Researcher: The starting design is a nanobody against the protein component of bacterial ribonuclease P.

Target: MLPKANRLQKEKEFERIFNAGRWGGGAFISLKYAKNEDGGRAKIGFMVGSKVAKSAVKRNAVKRKMREVVRLLNKKGKILGGLDIIFIAKPEILGKTYHEIEEDIKFALHKAKILK

Nanobody: QVQLVESGGGLVQAGGSLRLSCGASGTFSYILDTGWYRQASGKQRELVASIYGDISITYADSVKGRFTISRDNAKNTVYLQMNSLKPEDTAVYYCKAELFRGLELYDYWGQGTQVTVSS

In silico complex, binder last:
């Protein structure tokens, strides 16, 4: 699990990022990101829609893989602070390995200049 | 409380065109997946066209090249331009939105709009 300080939790935080943020992404991951208001730690959220899988079990499995990739990147200090980020799975993510997901997340973050 | 309202259905001759609109109102953070489904009498509801995120568009094989889906995020509206209509396109067309309010995922459907294509 991500540390609590790095979790997006409030509905207004999601609304702000979607309204004011910028799009980025890779082959099967999208991201929406915006400057946070206090310049503090990155707050991070994950979204997996039913287009990816109708089963909540399968959607949660995808979400867990994405979260673990990001958790390890965050632990290594690789995610730039001062931004809040929402990761969104595309349907093409279904069936991808942990390594493939890791590489696409790193690509998306690097392209957005969020990866240190 | 989210509401989806379809408009633009009606009766049209084969070969004609219609444009469907679906407006979303209420409180929500983001519409993740939105699109159009249809149900002909006696058949199951089927996907016609959808937009997932702002980047992934899917069409049913039966409508490719004839129908175009688009969305206007500023108006929270999704459109279906239907050209070269055939009698087989006759159905009730439903708008669907899958959206997030915070961390929770919600599905909403419109009431449906009838499209009838006369031969």
């Amino acid at each position: 699990m991500l540390p609590k300080a790095n979790r997006l939790q409030k509905e207004k935080e999601f609304e702000r990022i979607f309204n004011a943020g910028r799009w980025g992404g890779g082959a099967f991951i999208s991201l929406k990101y915006a400057k946070n208001e206090d310049g503090g730690r990155a707050k991070i959220g994950f979204m997996v829609g039913s287009k990816v899988a109708k089963s909540a079990v399968k959607r949660n499995a995808v979400k867990r893989k994405m979260r673990e990739v990001v958790r390890l990147l965050n632990k290594k200090g690789k995610i730039l602070g001062g931004l809040d980020i929402i990761f969104i799975a595309k349907p093409e993510i279904l069936g991808k390995t942990y390594h493939e997901i890791e590489e696409d997340i790193k690509f998306a973050l690097h392209k957005a200049k969020i990866l240190k | 409380q989210v509401q989806l309202v379809e408009s633009g259905g009606g009766l049209v001759q084969a070969g004609g065109s219609l444009r469907l609109s679906c407006g979303a109102s209420g409180t929500f953070s983001y519409i993740l997946d939105t699109g159009w489904y249809r149900q002909a009498s006696g058949k199951q509801r089927e996907l016609v066209a959808s937009i997932y995120g702002d980047i992934s568009i899917t069409y049913a094989d039966s409508v490719k090249g004839r129908f175009t889906i688009s969305r206007d995020n500023a108006k929270n509206t999704v459109y279906l331009q239907m050209n070269s209509l055939k009698p087989e396109d006759t159905a009730v067309y439903y708008c669907k939105a899958e959206l997030f309010r915070g961390l929770e995922l919600y599905d909403y459907w419109g009431q449906g709009t009838q499209v009838t294509v006369s031969s």

How does it sit?

Modeller: All structures and outcomes here come from computation, not experiment. Numbering runs sequentially along each chain, without an antibody scheme.

All three binding loops take part. In CDR1, Y30 rests on target F18 and W23, and D33 forms a salt bridge with target K51. In CDR2, S50 hydrogen-bonds to that lysine, D54 hydrogen-bonds to target W23, and I55 lies against target K90. Binder Y52 nestles among target K51, K90 and P91, hydrogen-bonding to the backbone of G49 and A89. In CDR3, E98 hydrogen-bonds to target S50, while F100 and L103 cover target M47 and F14, respectively.

Researcher: What does the swap L103→N in CDR3 do?

Modeller: Predicted binding is about unchanged. A polar amide replaces the leucine against target F14, but its placement is uncertain. The starting design remains the running best.

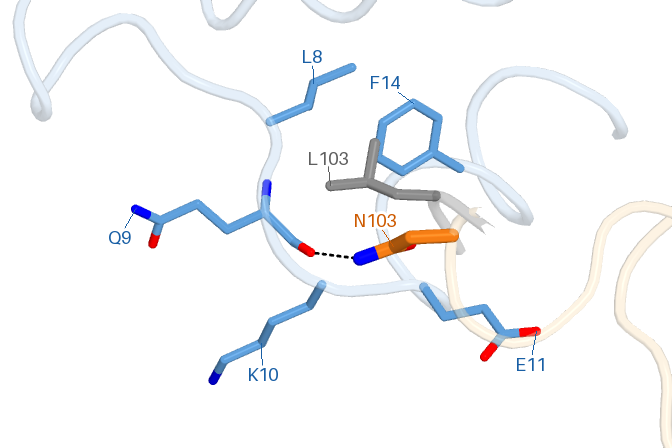
L103→N near target E11 and F14, with the old side chain gray, the new one orange and target residues blue. These views use one predicted model apiece and draw its polar contacts as dashes; some don't hold up in repeat predictions, and the text doesn't count them.

Researcher: And S29→D in CDR1?

Modeller: Predicted affinity is lower. Serine grazes target E11, F14, E15 and F18. The candidate has no reliable pose, but the two glutamates may repel an added negative charge.

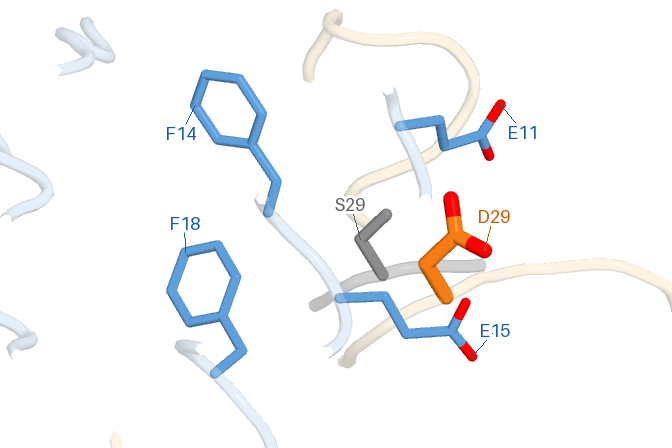
S29→D beside target E11, F14, E15 and F18.

Researcher: What about Y30→T, Y52→L and L105→F, one in each loop?

Modeller: Together they weaken predicted binding. They remove the rings lying against target F18 and W23 and among K51, K90 and P91, and enlarge a leucine that skims target V48, G49 and S50. Lost aromatic packing is a plausible cause, though the new contacts are unclear and no swap is isolated.

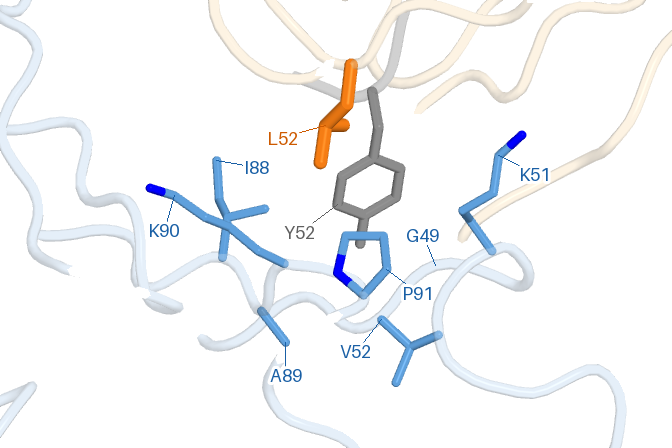
Y52→L laid onto the earlier pose, near target G49, K51, A89, K90 and P91.

Researcher: How does I55→Y fare with G102→Y and L103→W?

Modeller: This candidate has lower predicted affinity. The original residues meet target K90, brush E11 and cover F14, respectively. Three large rings may crowd those surfaces, but there is no dependable pose to confirm it.

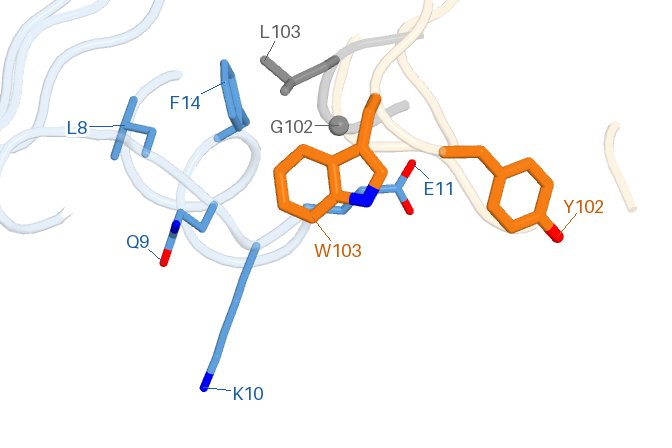
L103→W and G102→Y near target K10, E11 and F14.

Researcher: Take L105→Y alone.

Modeller: Predicted binding is weaker. This CDR3 leucine only skims target V48, G49 and S50, and the tyrosine cannot be placed with confidence. A light contact need not mean there is room for a larger side chain.

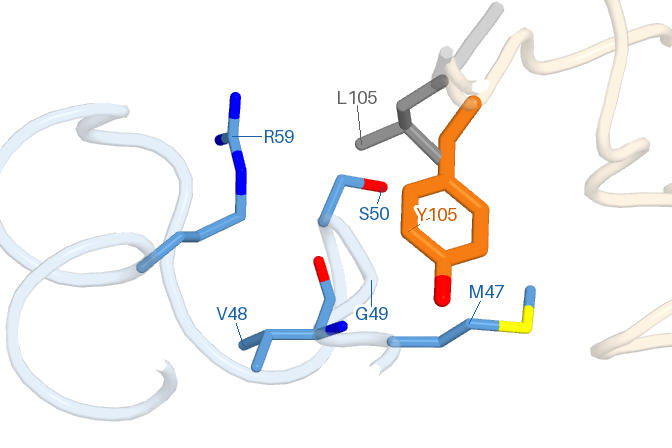
L105→Y beside target V48, G49 and S50.

Researcher: Suppose L105→Y comes with D54→P and F100→M.

Modeller: Predicted affinity falls below that of the running best. Proline lacks the carboxylate available to bond with target W23, and methionine replaces the ring against target M47 with a flexible chain. The pose is unresolved, and since L105→Y is unfavorable alone, its partners' share is unknown.

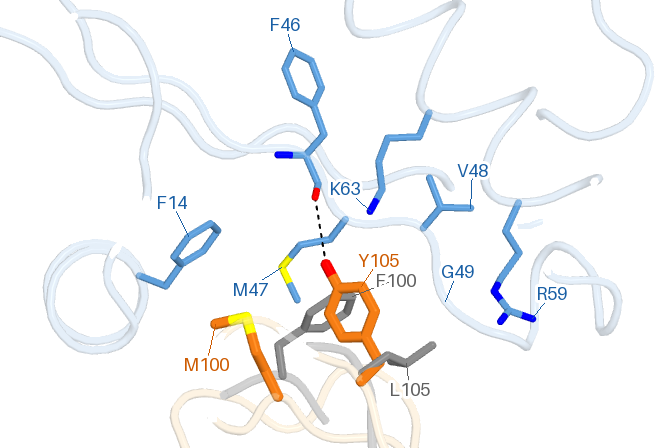
L105→Y and F100→M near target F14, M47, V48 and G49.

Researcher: What happens with T27→V in CDR1?

Modeller: Predicted affinity stays about level. Threonine just reaches target E11 and E15, and valine makes no lasting contact, suggesting a peripheral position. The swap is not kept.

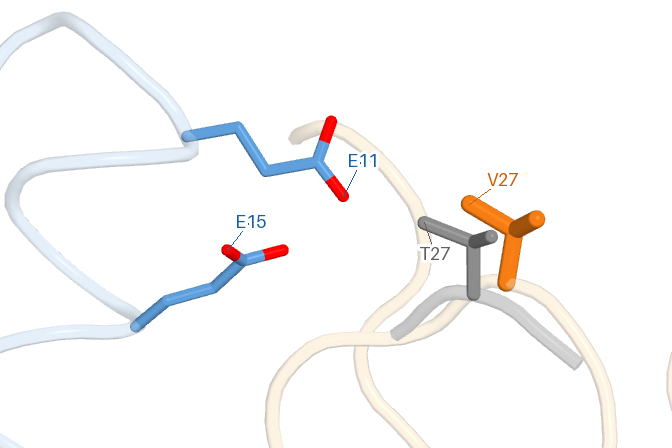
T27→V near target E11 and E15.

Researcher: And L103→W by itself?

Modeller: It gives weaker predicted binding. Tryptophan may be too bulky for the leucine's place against target F14, which would fit the smaller asparagine being tolerated. Its own position is uncertain.

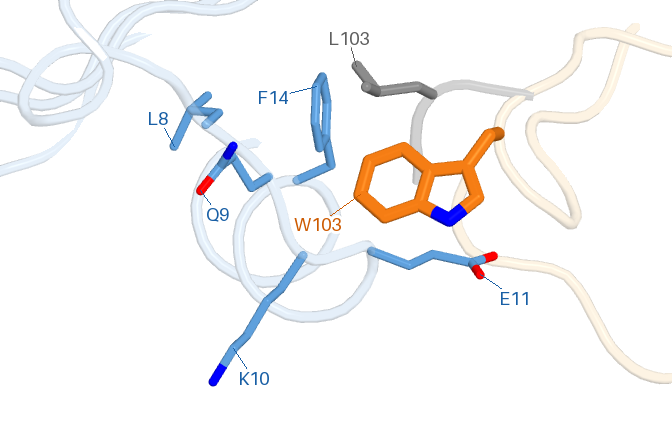
L103→W beside target K10, E11 and F14.

Researcher: What of F100→E in CDR3?

Modeller: Predicted affinity drops. Phenylalanine gives target M47 a nonpolar partner, whereas burying a glutamate there would probably be costly. No trustworthy pose emerges.

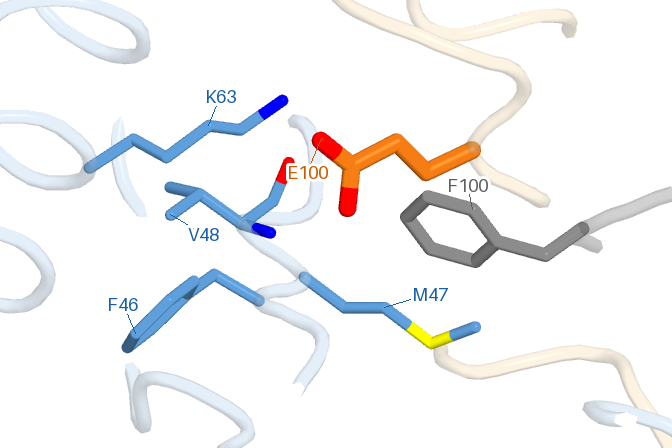
F100→E laid onto the earlier pose, near target M47 and V48.

Researcher: How about I55→T in CDR2?

Modeller: Predicted binding is stronger, and this becomes the running best. Isoleucine presses against target K90, while threonine only brushes K90 and S30. A smaller, polar side chain may suit those polar neighbors, although the contacts alone don't explain the gain.

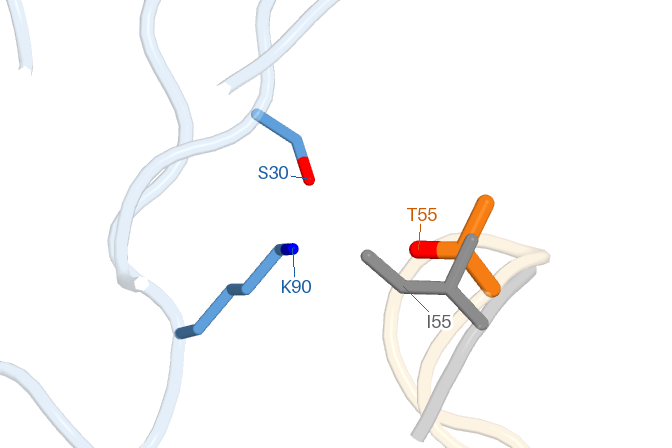
I55→T near target S30 and K90.

Researcher: On that background, what do D33→G, S50→H and Y52→F do?

Modeller: Predicted binding is much the same, so they are not carried forward. The salt bridge and hydrogen bond to target K51 disappear, and the pose shifts, putting binder F52 against target W23 and I88. Binder D54 and E98 lose their hydrogen bonds too. Binder S29 gains bonds to target E11 and E15, which may compensate.

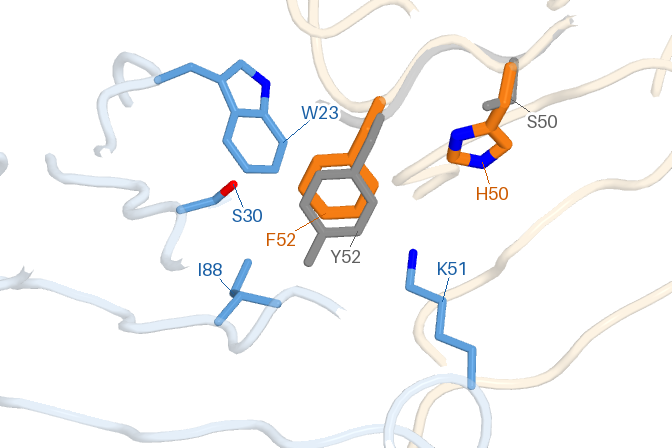
Y52→F and S50→H, with the old binder laid onto the new pose, near target W23, K51 and I88.

Researcher: Consider F28→L, E98→D and F100→H.

Modeller: Predicted affinity is far lower. Binder F28 hardly reaches target E15, but E98 bonds to both the backbone and side chain of target S50, and F100 covers target M47. Aspartate may be too short for those bonds and histidine too polar for that surface. With an unsettled pose and combined swaps, the loss can't be apportioned.

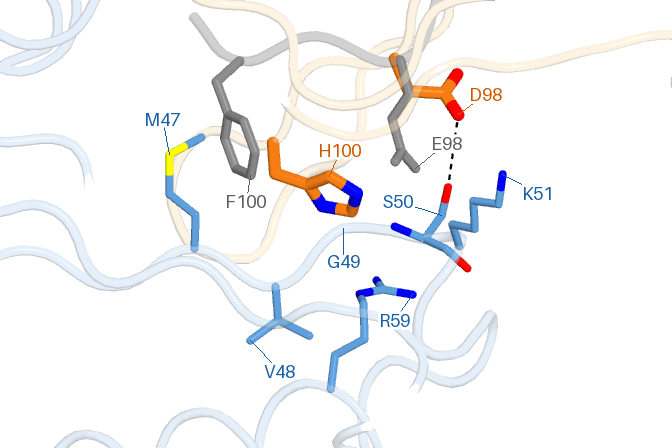
F100→H and E98→D near target M47, G49 and S50.

Researcher: What does Y52→F do alone?

Modeller: It weakens predicted binding. Phenylalanine keeps the ring but lacks the hydroxyl, so the tyrosine's bonds to the backbone of target G49 and A89 probably matter in this arrangement. The new pose is uncertain, and the earlier candidate that tolerates F52 sits differently.

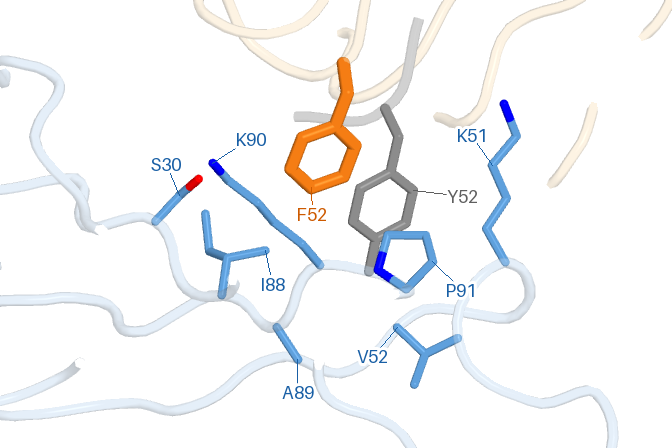
Y52→F among target K51, A89, K90 and P91.

Researcher: And T34→A in CDR1?

Modeller: Predicted affinity is much higher, making this the running best, with T55 retained. Neither threonine nor alanine touches the target steadily. Elsewhere, binder S29 gains a hydrogen bond to target E11 and packs against E11 and E15. The effect seems indirect, perhaps through how the loop settles.

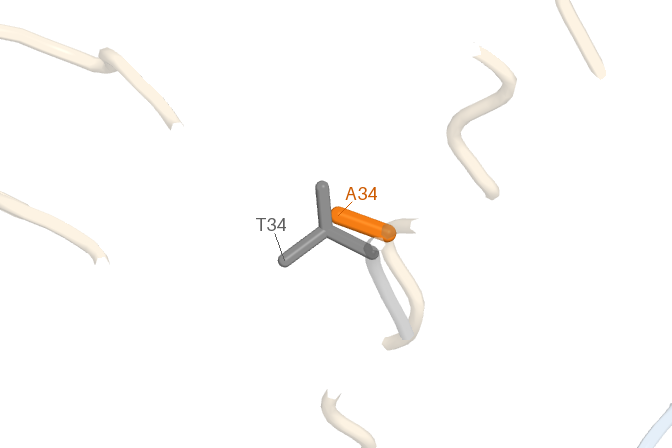
T34→A, with no target residue close enough to be drawn.

Researcher: Where does F100→L lead?

Modeller: To weaker predicted binding. Phenylalanine now spans target F14 and M47, whereas leucine meets F18 and M47 in a shifted pose. Binder L32 and Y52 pick up contacts, but binder S29 and S50 lose their hydrogen bonds to target E11 and K51. Being nonpolar seems insufficient here; the ring's shape may help set the orientation.

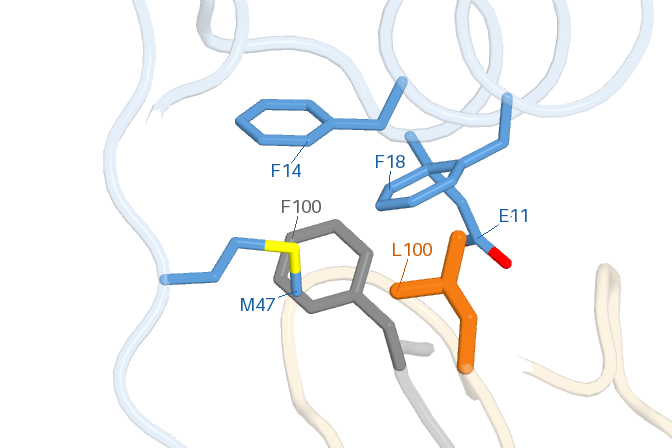
F100→L near target F14, F18 and M47.

Researcher: What about S29→I, D54→E and L99→V?

Modeller: Predicted binding is far stronger, and all three enter the running best. Binder I29 gives up serine's hydrogen bonds to target E11 but lies across E11, F14, E15 and F18. Binder E54 rests on target W23 as aspartate does, and position 99 makes no steady contact either way. Nonpolar contact with the two phenylalanines is a plausible explanation, but no candidate isolates it.

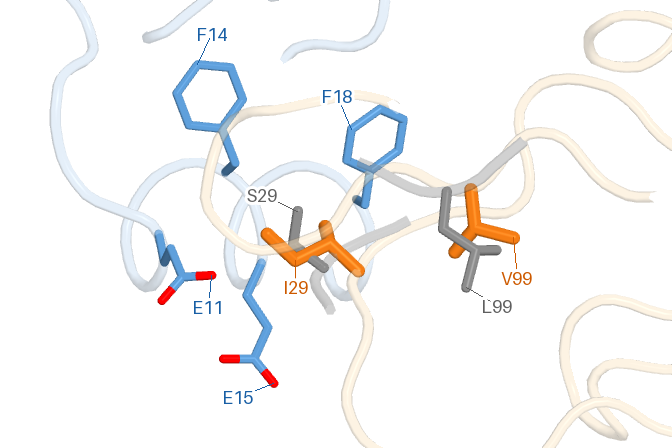
S29→I and L99→V, with target E11, F14, E15 and F18.

Researcher: And G102→S in CDR3?

Modeller: Predicted affinity is lower, so glycine stays. Both residues hydrogen-bond to target E11 through their backbone, leaving the loss unexplained by contacts. Glycine may allow a loop shape that other residues strain.

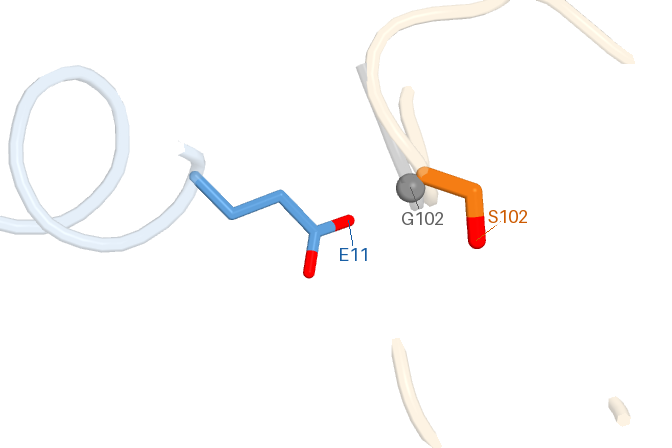
G102→S beside target E11.

Researcher: Which design is best overall?

Modeller: The one carrying S29→I, T34→A, D54→E, I55→T and L99→V. Its predicted binding is far stronger than the starting design's, and its interface is modelled with confidence.

Sequence: QVQLVESGGGLVQAGGSLRLSCGASGTFIYILDAGWYRQASGKQRELVASIYGETSITYADSVKGRFTISRDNAKNTVYLQMNSLKPEDTAVYYCKAEVFRGLELYDYWGQGTQVTVSS

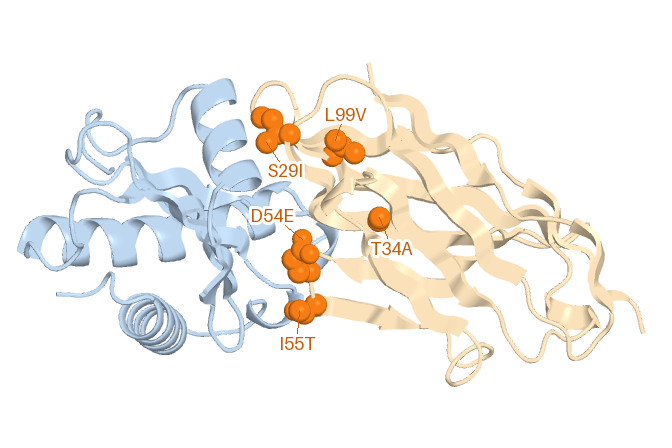
The whole final complex, with the target pale blue, the binder pale orange and side chains that differ from the start as orange spheres.

Researcher: So what does this target want from a binder?

Modeller: The predictions favor nonpolar cover for target F14, F18, W23 and M47. Binder I29, Y30, L32, F100 and L103 supply it, with E54 also against W23. At position 100, phenylalanine does better than either leucine or glutamate.

Beside that patch, they favor well-placed polar groups: tyrosine at binder 52 for the backbone of target G49 and A89, and glutamate at 98 for target S50. Binder D33 and S50 hold target K51, though one shifted pose manages without them. Small residues are preferred at binder 34, 55 and 102, namely alanine, threonine and glycine, even though the alanine makes no steady contact.

They disfavor negative charge at binder 29, near target E11 and E15, and at 100, against target M47. They also argue against bulky rings at binder 103 and 105, and against removing the Y52 hydroxyl alone.